User: The target is a restriction endonuclease from an unclassified Arcobacter.

Target sequence: MYNCSNIVIDFEVKVYEKVDSSDKYLDLLVYELEKPDNKYAIEFKAPMKSASGNSNQTKTRKKIYKDIARLSYLKEHNKHIINGYFFMITDEKPYFNASTKRDNTFNTSNGHSGNLSSFRNHYKLKNTFNFDFIWENIDENSIVGKFAWLKCIKV

Starting minibinder: MSNKAFVKSAIEQAKKFLNVLIFGKGDPDPKEAKELVEEIVERLSSEEGKKLSKKERKKLKKVALAALIYYLQMDPNGRPKIPGL

Modelled complex:
């Protein structure tokens, strides 16, 4: 079908060493071979139920915002990174269902508008932006075990 | 197929899905994305897969995730056969 031999994929790229002491690696860095100065950073999250139960959802929600903030850091501080892309898939309803908790700092529920103010100073962000959590396949009649996925958050 | 060749092949196959997800180009058959995910899960579970390096396993997991995201966008009612992903 399509010839994609011009796409380069770099995995686990050390790009955060100036801002994070222990979590230094970006999931994917993608670019066209002919345009090596125009790169695209990708972070994934895929929290899933296991035999031992649900993921640590509170901690993971903060890590979601951290990933988006880190993509913003790359875009602002690395001239070769054109955009960042955050992708998420989960089978755990609390990520997309409305929160009953009073603290909404790292809310990921469907329709929520988030921002990076909690990470602005740490990641040296000149600007923060609002981004929407738009979840797909979250129908109330969804069968347990069906995956919901986040509309890509482009930075 | 050797692990090294398998990893290289999986990365090459994933490029078409990333081409859509990042660049909006192409319309690869979602069956190919599903098959790639299944092949990776099978390799990771196999005796041969026990010989994969940590780096190789991470690459395969990220490649599988990219293909899975593409597949689910094209078949939102489908459920991938990925134990433990």
């Amino acid at each position: 079908m399509y010839n994609c031999s011009n796409i380069v994929i770099d995995f686990e790229v050390k790009v955060y060493e100036k801002v994070d002491s222990s979590d230094k690696y970006l999931d994917l860095l993608v670019y066209e071979l002919e345009k090596p100065d125009n790169k695209y950073a990708i972070e994934f999250k895929a929290p899933m139920k296991s035999a031992s139960g649900n993921s640590n959802q509170t901690k993971t929600r903060k890590k979601i915002y951290k990933d988006i903030a880190r993509l913003s850091y790359l875009k602002e501080h690395n001239k070769h990174i054109i955009n960042g892309y955050f992708f998420m898939i989960t089978d755990e309803k609390p990520y997309f269902n409305a929160s009953t908790k009073r603290d909404n700092t790292f809310n990921t529920s469907n329709g929520h508008s988030g921002n990076l103010s909690s990470f602005r100073n740490h990641y040296k962000l000149k600007n923060t932006f609002n981004f929407d959590f738009i979840w797909e396949n979250i129908d109330e009649n969804s069968i347990v075990g069906k995956f919901a996925w986040l509309k890509c958050i482009k930075v | 197929m050797s692990n090294k060749a398998f990893v290289k092949s999986a990365i090459e196959q994933a490029k078409k899905f990333l081409n859509v997800l990042i660049f909006g180009k192409g319309d690869p058959d979602p069956k190919e994305a599903k098959e790639l995910v299944e092949e990776i899960v099978e390799r990771l579970s196999s005796e041969e897969g026990k010989k994969l390096s940590k780096k190789e396993r991470k690459k395969l997991k990220k490649v599988a995730l990219a293909a899975l995201i593409y597949y689910l966008q094209m078949d939102p009612n489908g459920r991938p056969k990925i134990p433990g992903l």

All structures and binding outcomes here are computational predictions, not assay results.

Summarise the effect of the binder mutations K15W, K59L, A66I and P76V. K15 touches target C4, I7 and I9 and hydrogen-bonds to I7's backbone. K59 meets target F11, A66 grazes F44, and P76 rests on W149.

Model: Predicted binding is greatly reduced, so the starting design remains the parent. No reliable pose emerges, leaving no contacts to explain the drop or single out a mutation.

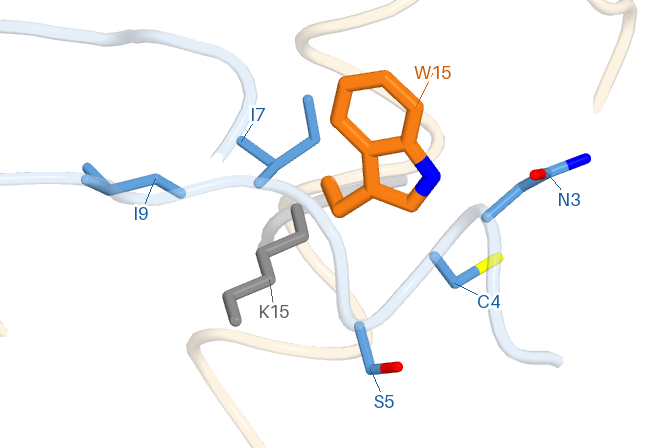
K15W near target C4, I7 and I9, with the old side chain gray, the new one orange and target residues blue. These views use one predicted model apiece and draw its polar contacts as dashes; the description keeps to bonds found in a majority of the models.

User: What's K62Y likely to do? This helix 4 lysine touches target F11 and F44 and forms a salt bridge with D27.

Model: Likely enhance binding, and this variant becomes the parent. Tyrosine keeps those neighbours, adds target L28 and hydrogen-bonds to E12 and D27, while binder K58 gains a salt bridge to target E12. The ring probably suits this hydrophobic patch, and the hydroxyl its acidic rim.

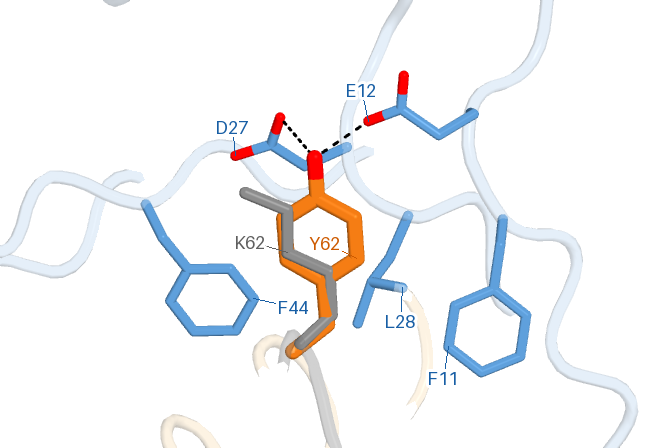
K62Y among target F11, E12, D27, L28 and F44.

User: Does binding survive K59H and L65F intact? K59 lies against target F11, and L65 against F44 and A46.

Model: No, it is predicted to weaken, so the parent stays. H59 retains target F11, and F65 adds target K45, M88 and I89. These contacts don't explain the decline.

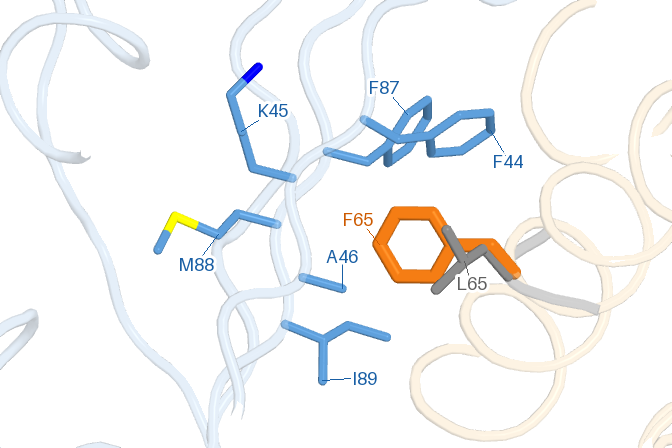
L65F beside target F44, K45, A46, M88 and I89.

User: Is it true that N19K, Y62F, Q73H and R79M would leave binding unaffected? N19 touches target C4, Y62 bonds to E12 and D27, and Q73 and R79 skim W149 and V144, respectively.

Model: No, computed binding drops, and the parent is kept. The pose shifts, H73 settles against target W149, K19 only brushes N3, and M79 has no stable partner. F62 lacks the hydroxyl that bonds to the target's acids, a plausible cause, though it isn't isolated here.

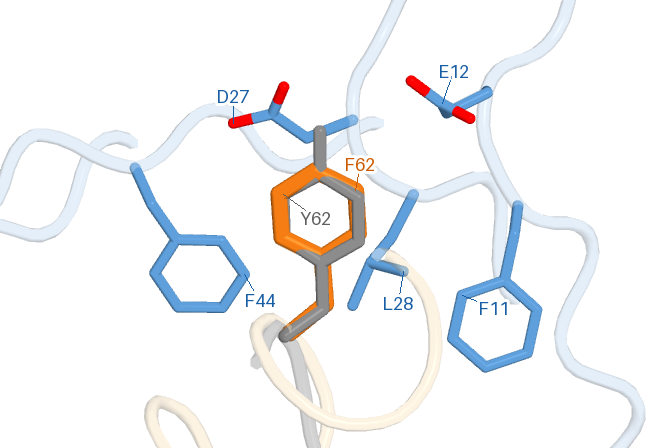
Y62F with target F11, E12, D27, L28 and F44.

User: Is the F23K, K58E, Y62K, L72K variant a downgrade? F23 covers target I7, V30, E32 and Y40, K58 pairs with E12, Y62 occupies the F11 patch, and L72 meets I89 and W149.

Model: Yes, a large predicted downgrade. In a shifted pose, K23 forms a salt bridge with target E32, as K62 does with E12 and D27, but hydrophobic contacts dwindle and E58 loses target E12. The new charge pairs seem a poor substitute for the lost packing.

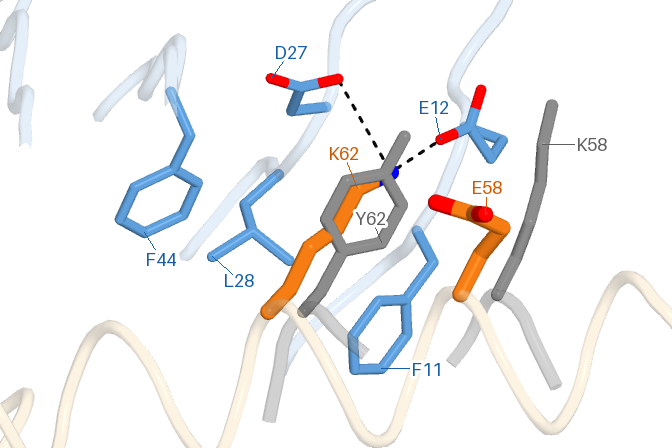
Y62K and K58E near target F11, E12 and D27.

User: Summarise the effect of the loop mutations K25M and R79E. K25 touches target Y2 and pairs with E32, while R79 grazes V144.

Model: Predicted binding is essentially unaltered, and neither is carried forward. M25 keeps target Y2 without the salt bridge, and E79 makes no lasting contact. That bridge appears dispensable, as exposed charge pairs often are.

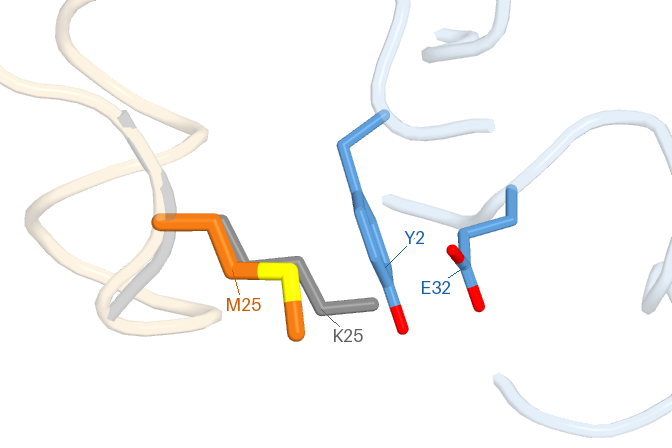
K25M beside target Y2 and E32.

User: What are N19K, I22M, Y62K and R79K likely to do? N19 meets target C4, I22 sits among Y40, I42, Y85 and F87, Y62 occupies the F11 patch, and R79 skims V144.

Model: Likely diminish binding sharply. K62 forms salt bridges with target E12 and D27 but loses L28 and F44. M22 gives up target F87 and gains a backbone hydrogen bond with Y85, while K19 and K79 make little or no contact. Undoing the helpful tyrosine probably accounts for part of the loss.

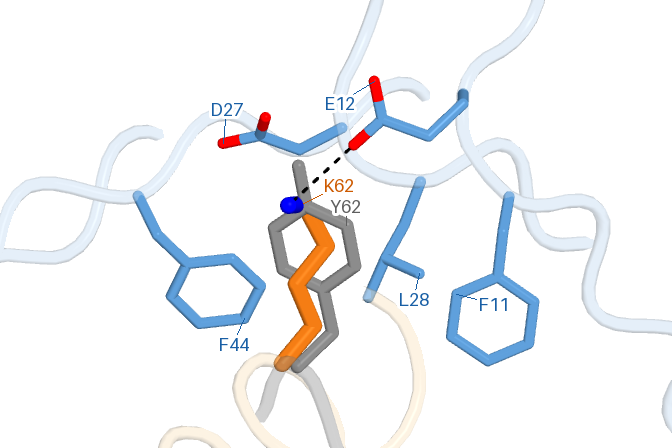
Y62K with target F11, E12, D27, L28 and F44.

User: Does binding survive L21M, K58Y, L65S and I69Y intact? L21 touches target F87, K58 pairs with E12, L65 meets F44 and A46, and I69 spans F44 and F87.

Model: No, modelled binding weakens and the pose moves. M21 keeps target F87, and Y69 reaches W149 and hydrogen-bonds to the backbone of L150 and C152. However, Y58 cannot form the salt bridge and S65 loses target A46, costs that may outweigh those gains.

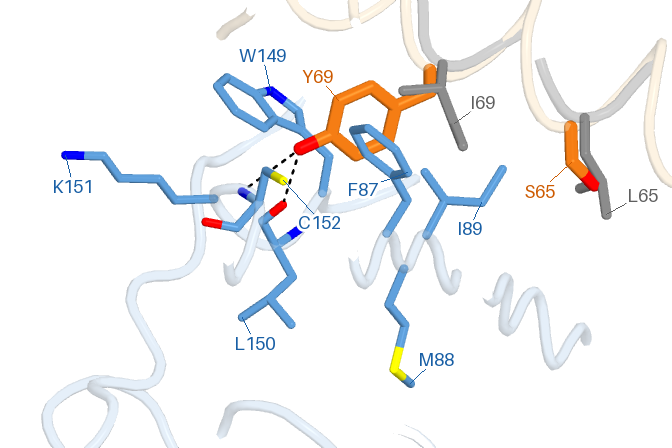
I69Y and L65S near target F87, I89, W149, L150 and C152.

User: Is it true that N19A and K58R would leave binding unaffected? N19 rests on target C4, and K58 pairs with E12.

Model: No, binding is predicted to rise, making this the new parent. A19 touches target Y2, R58 keeps the E12 bridge, and binder K15 regains target C4. Arginine may engage the acid better, and alanine may stabilise helix 1, but their effects can't be separated.

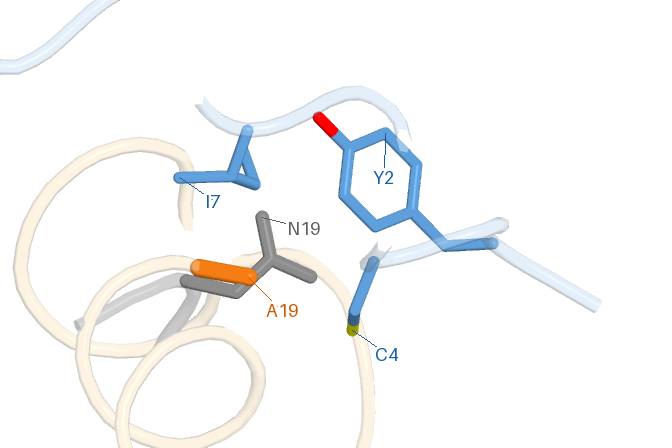
N19A near target Y2, C4 and I7.

User: Should A66V, I69V, Q73Y and M74F together count as a downgrade? A66 grazes target F44, I69 touches F44, F87 and I89, Q73 skims F87, and M74 has no stable contact.

Model: No, a predicted upgrade, and all are carried forward. Y73 lies against target F87, W149 and C152 and hydrogen-bonds to the backbone of L150 and C152. V66 sits against target F44, V69 keeps F87 and I89, and F74 remains uninvolved. Position 73 may offer tyrosine an easier route to that backbone than position 69, though no mutation here is tested alone.

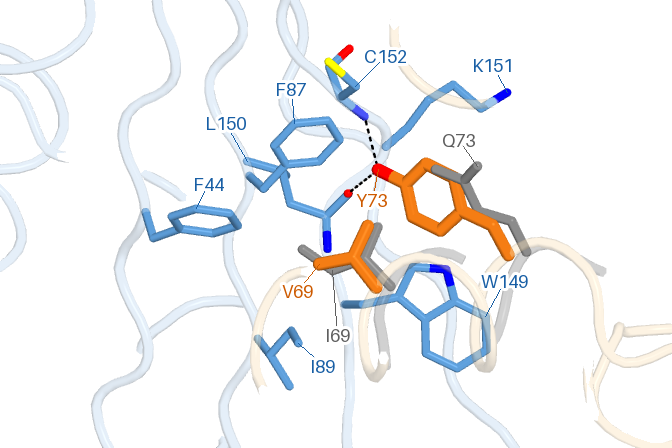
Q73Y and I69V with target F87, I89, W149, L150 and C152.

User: Summarise the effect of E38Q, Y62H, V63A and L72V. E38 has no regular partner, Y62 bonds to target E12 and D27, V63 touches F11, and L72 meets I89 and W149.

Model: Reduced binding is predicted, so the parent stands. H62 keeps its neighbours without the hydrogen bonds, and A63 loses target F11. Either loss could matter, while the contacts at binder positions 38 and 72 are unchanged.

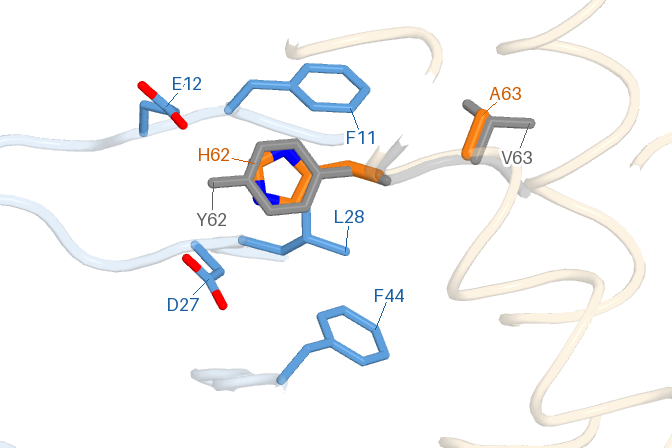
Y62H and V63A beside target F11, E12, D27 and L28.

User: What are I11R, K15L, E38D and V69I likely to do? Binder I11 touches target F11, K15 meets C4 and bonds to I7's backbone, E38 lacks a partner, and V69 contacts F87 and I89.

Model: Likely diminish binding greatly. R11 gains a hydrogen bond to target I9's backbone, L15 loses the bond to I7, I69 trades I89 for F44, and D38 stays uninvolved. Removing lysine's amine, or putting a charge beside target F11, may be responsible.

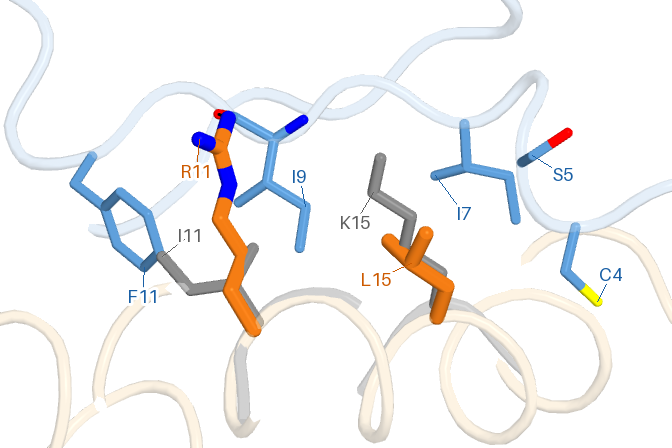
K15L and I11R along target C4, I7, I9 and F11.

User: Does binding survive K59W, Y62F, L65M and L72V intact? K59 touches target F11, Y62 spans F11, E12, D27 and L28, L65 meets F44, and L72 meets I89 and W149.

Model: No, it is expected to weaken severely. The binder repositions, and F62 leaves target F11, E12 and D27 for I42 and F44. W59 keeps target F11, M65 adds F87, M88 and I89, and V72 swaps I89 for I138. The tyrosine's hydrogen bonds may help hold helix 4 in place, but the other mutations could also drive the shift.

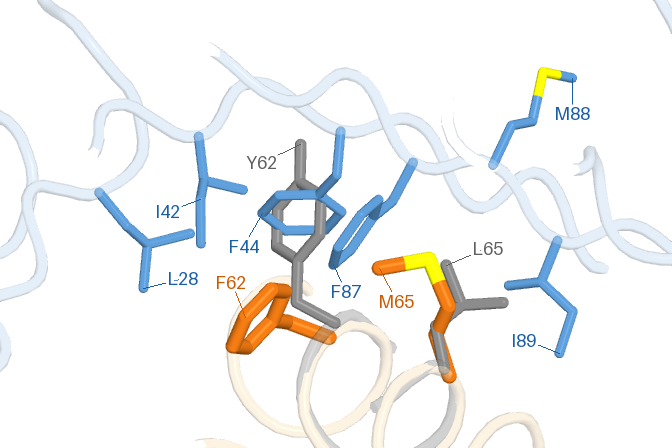
Y62F and L65M near target L28, I42, F44 and F87, with the old binder laid onto the new pose.

User: Is it true that F23I and K25W would leave binding unaffected? F23 contacts target I7, E32 and Y40, and K25 touches Y2.

Model: Yes, predicted binding is essentially unaffected, and the parent stays. I23 retains only target E32, while W25 spreads over M1, Y2 and C4. Gains may offset losses, or neither position may matter much.

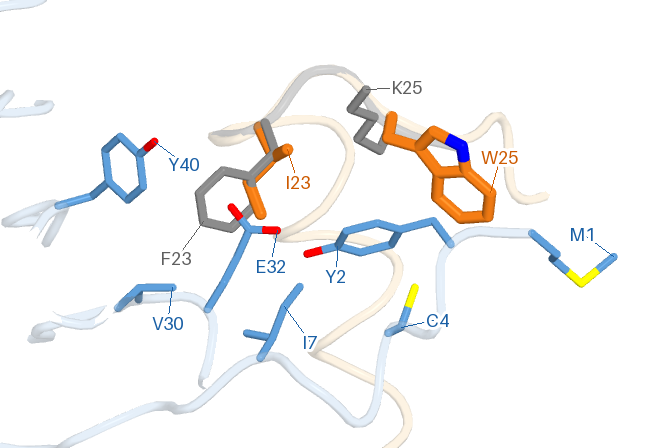
F23I and K25W near target M1, Y2, C4, E32 and Y40.

User: Is the L18F, K25V, Y62F, P80A variant a downgrade? L18 touches target I9, K25 meets Y2, Y62 bonds to E12 and D27, and P80 grazes E136.

Model: Yes, a steep predicted downgrade. F18 adds target L28, V30 and I42, V25 keeps Y2, and A80 has no stable contact. F62 retains its neighbours but no hydrogen bonds, again suggesting that the hydroxyl matters, although bulk at position 18 could contribute.

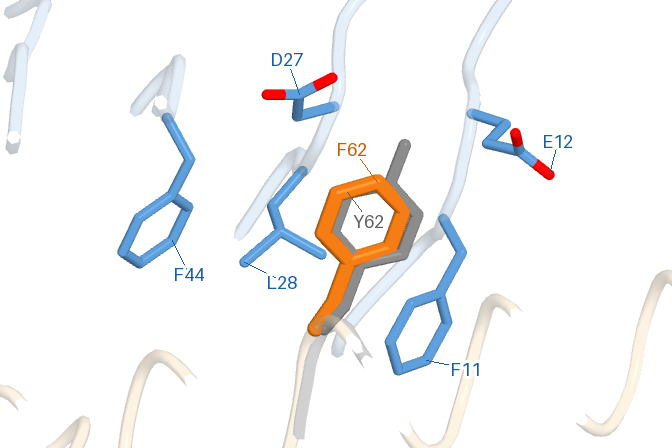
Y62F among target F11, E12, D27 and L28.

User: Summarise the effect of L68A. This helix 4 leucine rests on target I89.

Model: Computed binding is about the same, so the parent is retained. Alanine only brushes target I89, suggesting that leucine's contact adds little, perhaps because binder V69 and L72 also cover that residue.

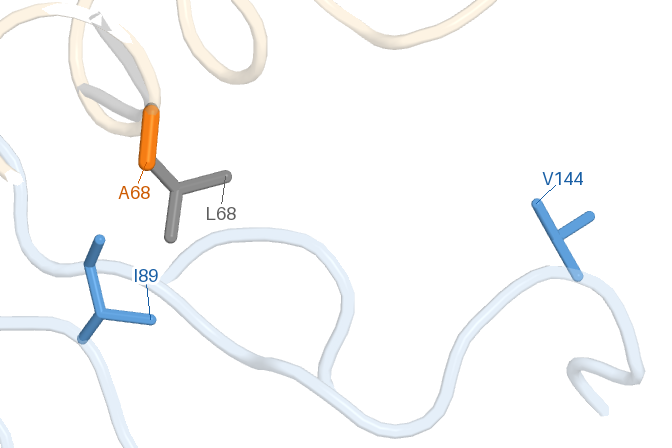
L68A near target I89 and V144.

User: What are K15L and L72F likely to do? K15 touches target C4 and bonds to I7's backbone, while L72 meets I89 and W149.

Model: Likely diminish binding substantially. L15 adds target I9 but loses the hydrogen bond, F72 loses I89, and binder Y73 parts from target F87. Every variant replacing K15 fares much worse, which hints that its amine matters, though each carries other mutations.

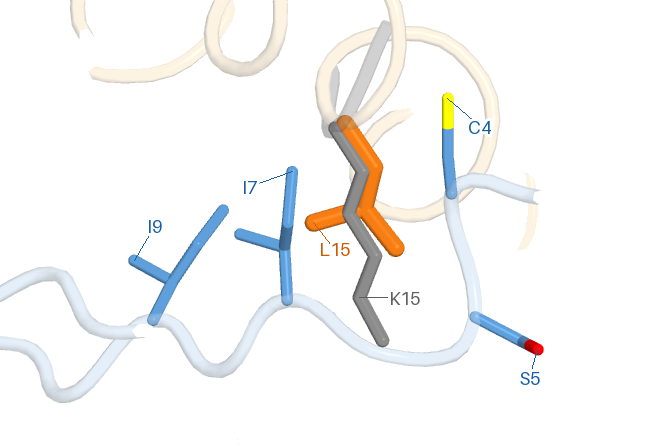
K15L beside target C4, S5, I7 and I9.

User: Does binding survive L18P intact? L18, in helix 1, lies against target I9.

Model: No, predicted binding weakens drastically. The pose shifts, P18 merely skims target I9 and V30, and binder K16, A19 and I22 lose contacts. Proline lacks the backbone NH needed for helical hydrogen bonding, so it probably distorts the helix.

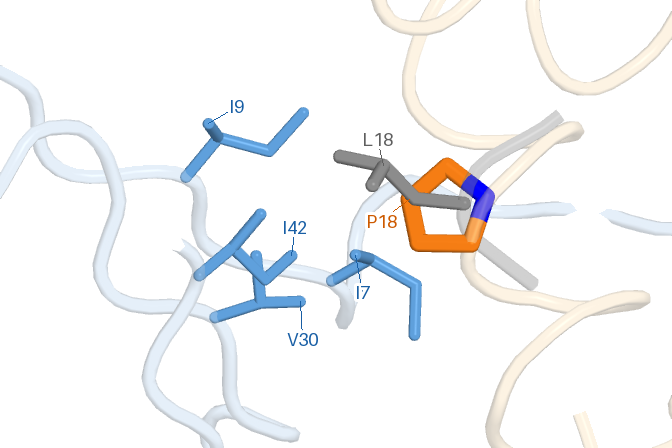
L18P near target I7, I9, V30 and I42.

User: Is it true that L18F, replacing that same leucine on target I9, would leave binding unaffected?

Model: No, binding is predicted to drop, though less than with proline. F18 also reaches target L28, V30 and I42, while binder K16 loses target C4, so the ring may crowd the site. The steeper fall when K25V, Y62F and P80A accompany it suggests that this group carries its own cost.

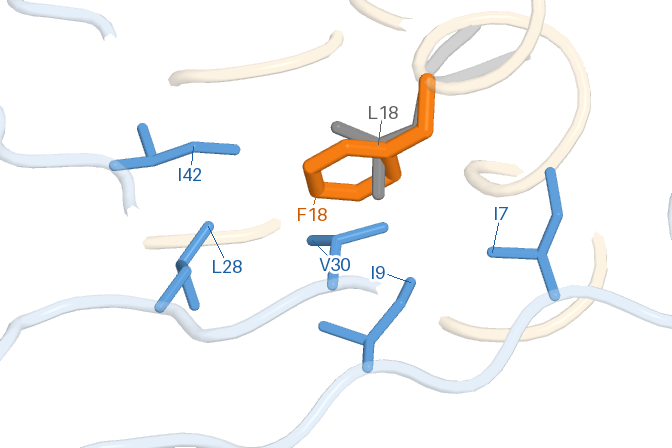
L18F among target I9, L28, V30 and I42.

User: Which design is best overall, and what does this target want from a binder?

Model: The best carries N19A, K58R, K62Y, A66V, I69V, Q73Y and M74F. It is predicted to bind far better than the starting design, with a confidently modelled interface.

Final sequence: MSNKAFVKSAIEQAKKFLAVLIFGKGDPDPKEAKELVEEIVERLSSEEGKKLSKKERRKLKYVALVALVYYLYFDPNGRPKIPGL

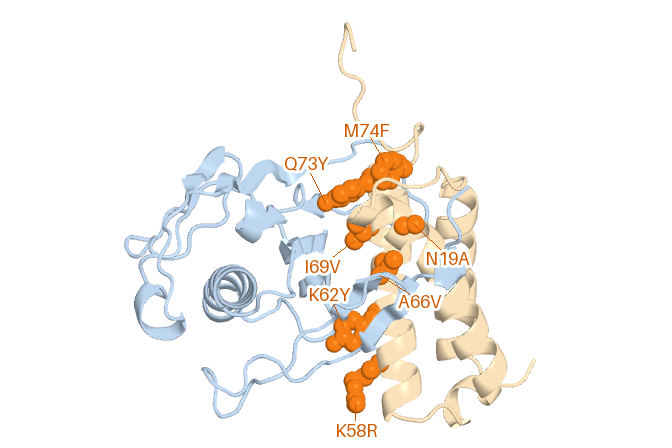
The final complex, with the target pale blue, the binder pale orange and side chains that differ from the start as orange spheres.

The predictions favor binder helices 1 and 4 laying hydrophobic side chains across the target's strands, with polar groups at the edges. The clearest preference is tyrosine at 62, its ring against target F11 and L28 and its hydroxyl bonding to E12 and D27. Grouped mutations give more tentative support to lysine at 15 for target I7's backbone, arginine at 58 for E12, alanine at 19 beside Y2, and tyrosine at 73 for W149 and the backbone of L150 and C152.

Between these anchors, the favored design uses modest aliphatic side chains: binder I11 and V63 on target F11, L18 on I9, I22 on Y40, I42 and Y85, and L65, V66, V69 and L72 across target F44, F87, I89 and W149. Binder positions 25, 68 and 79 appear tolerant. The predictions argue against proline or phenylalanine at 18, removing the hydroxyl at 62, and trading hydrophobic packing for salt bridges. They also caution against adding bulk merely to touch more of the target.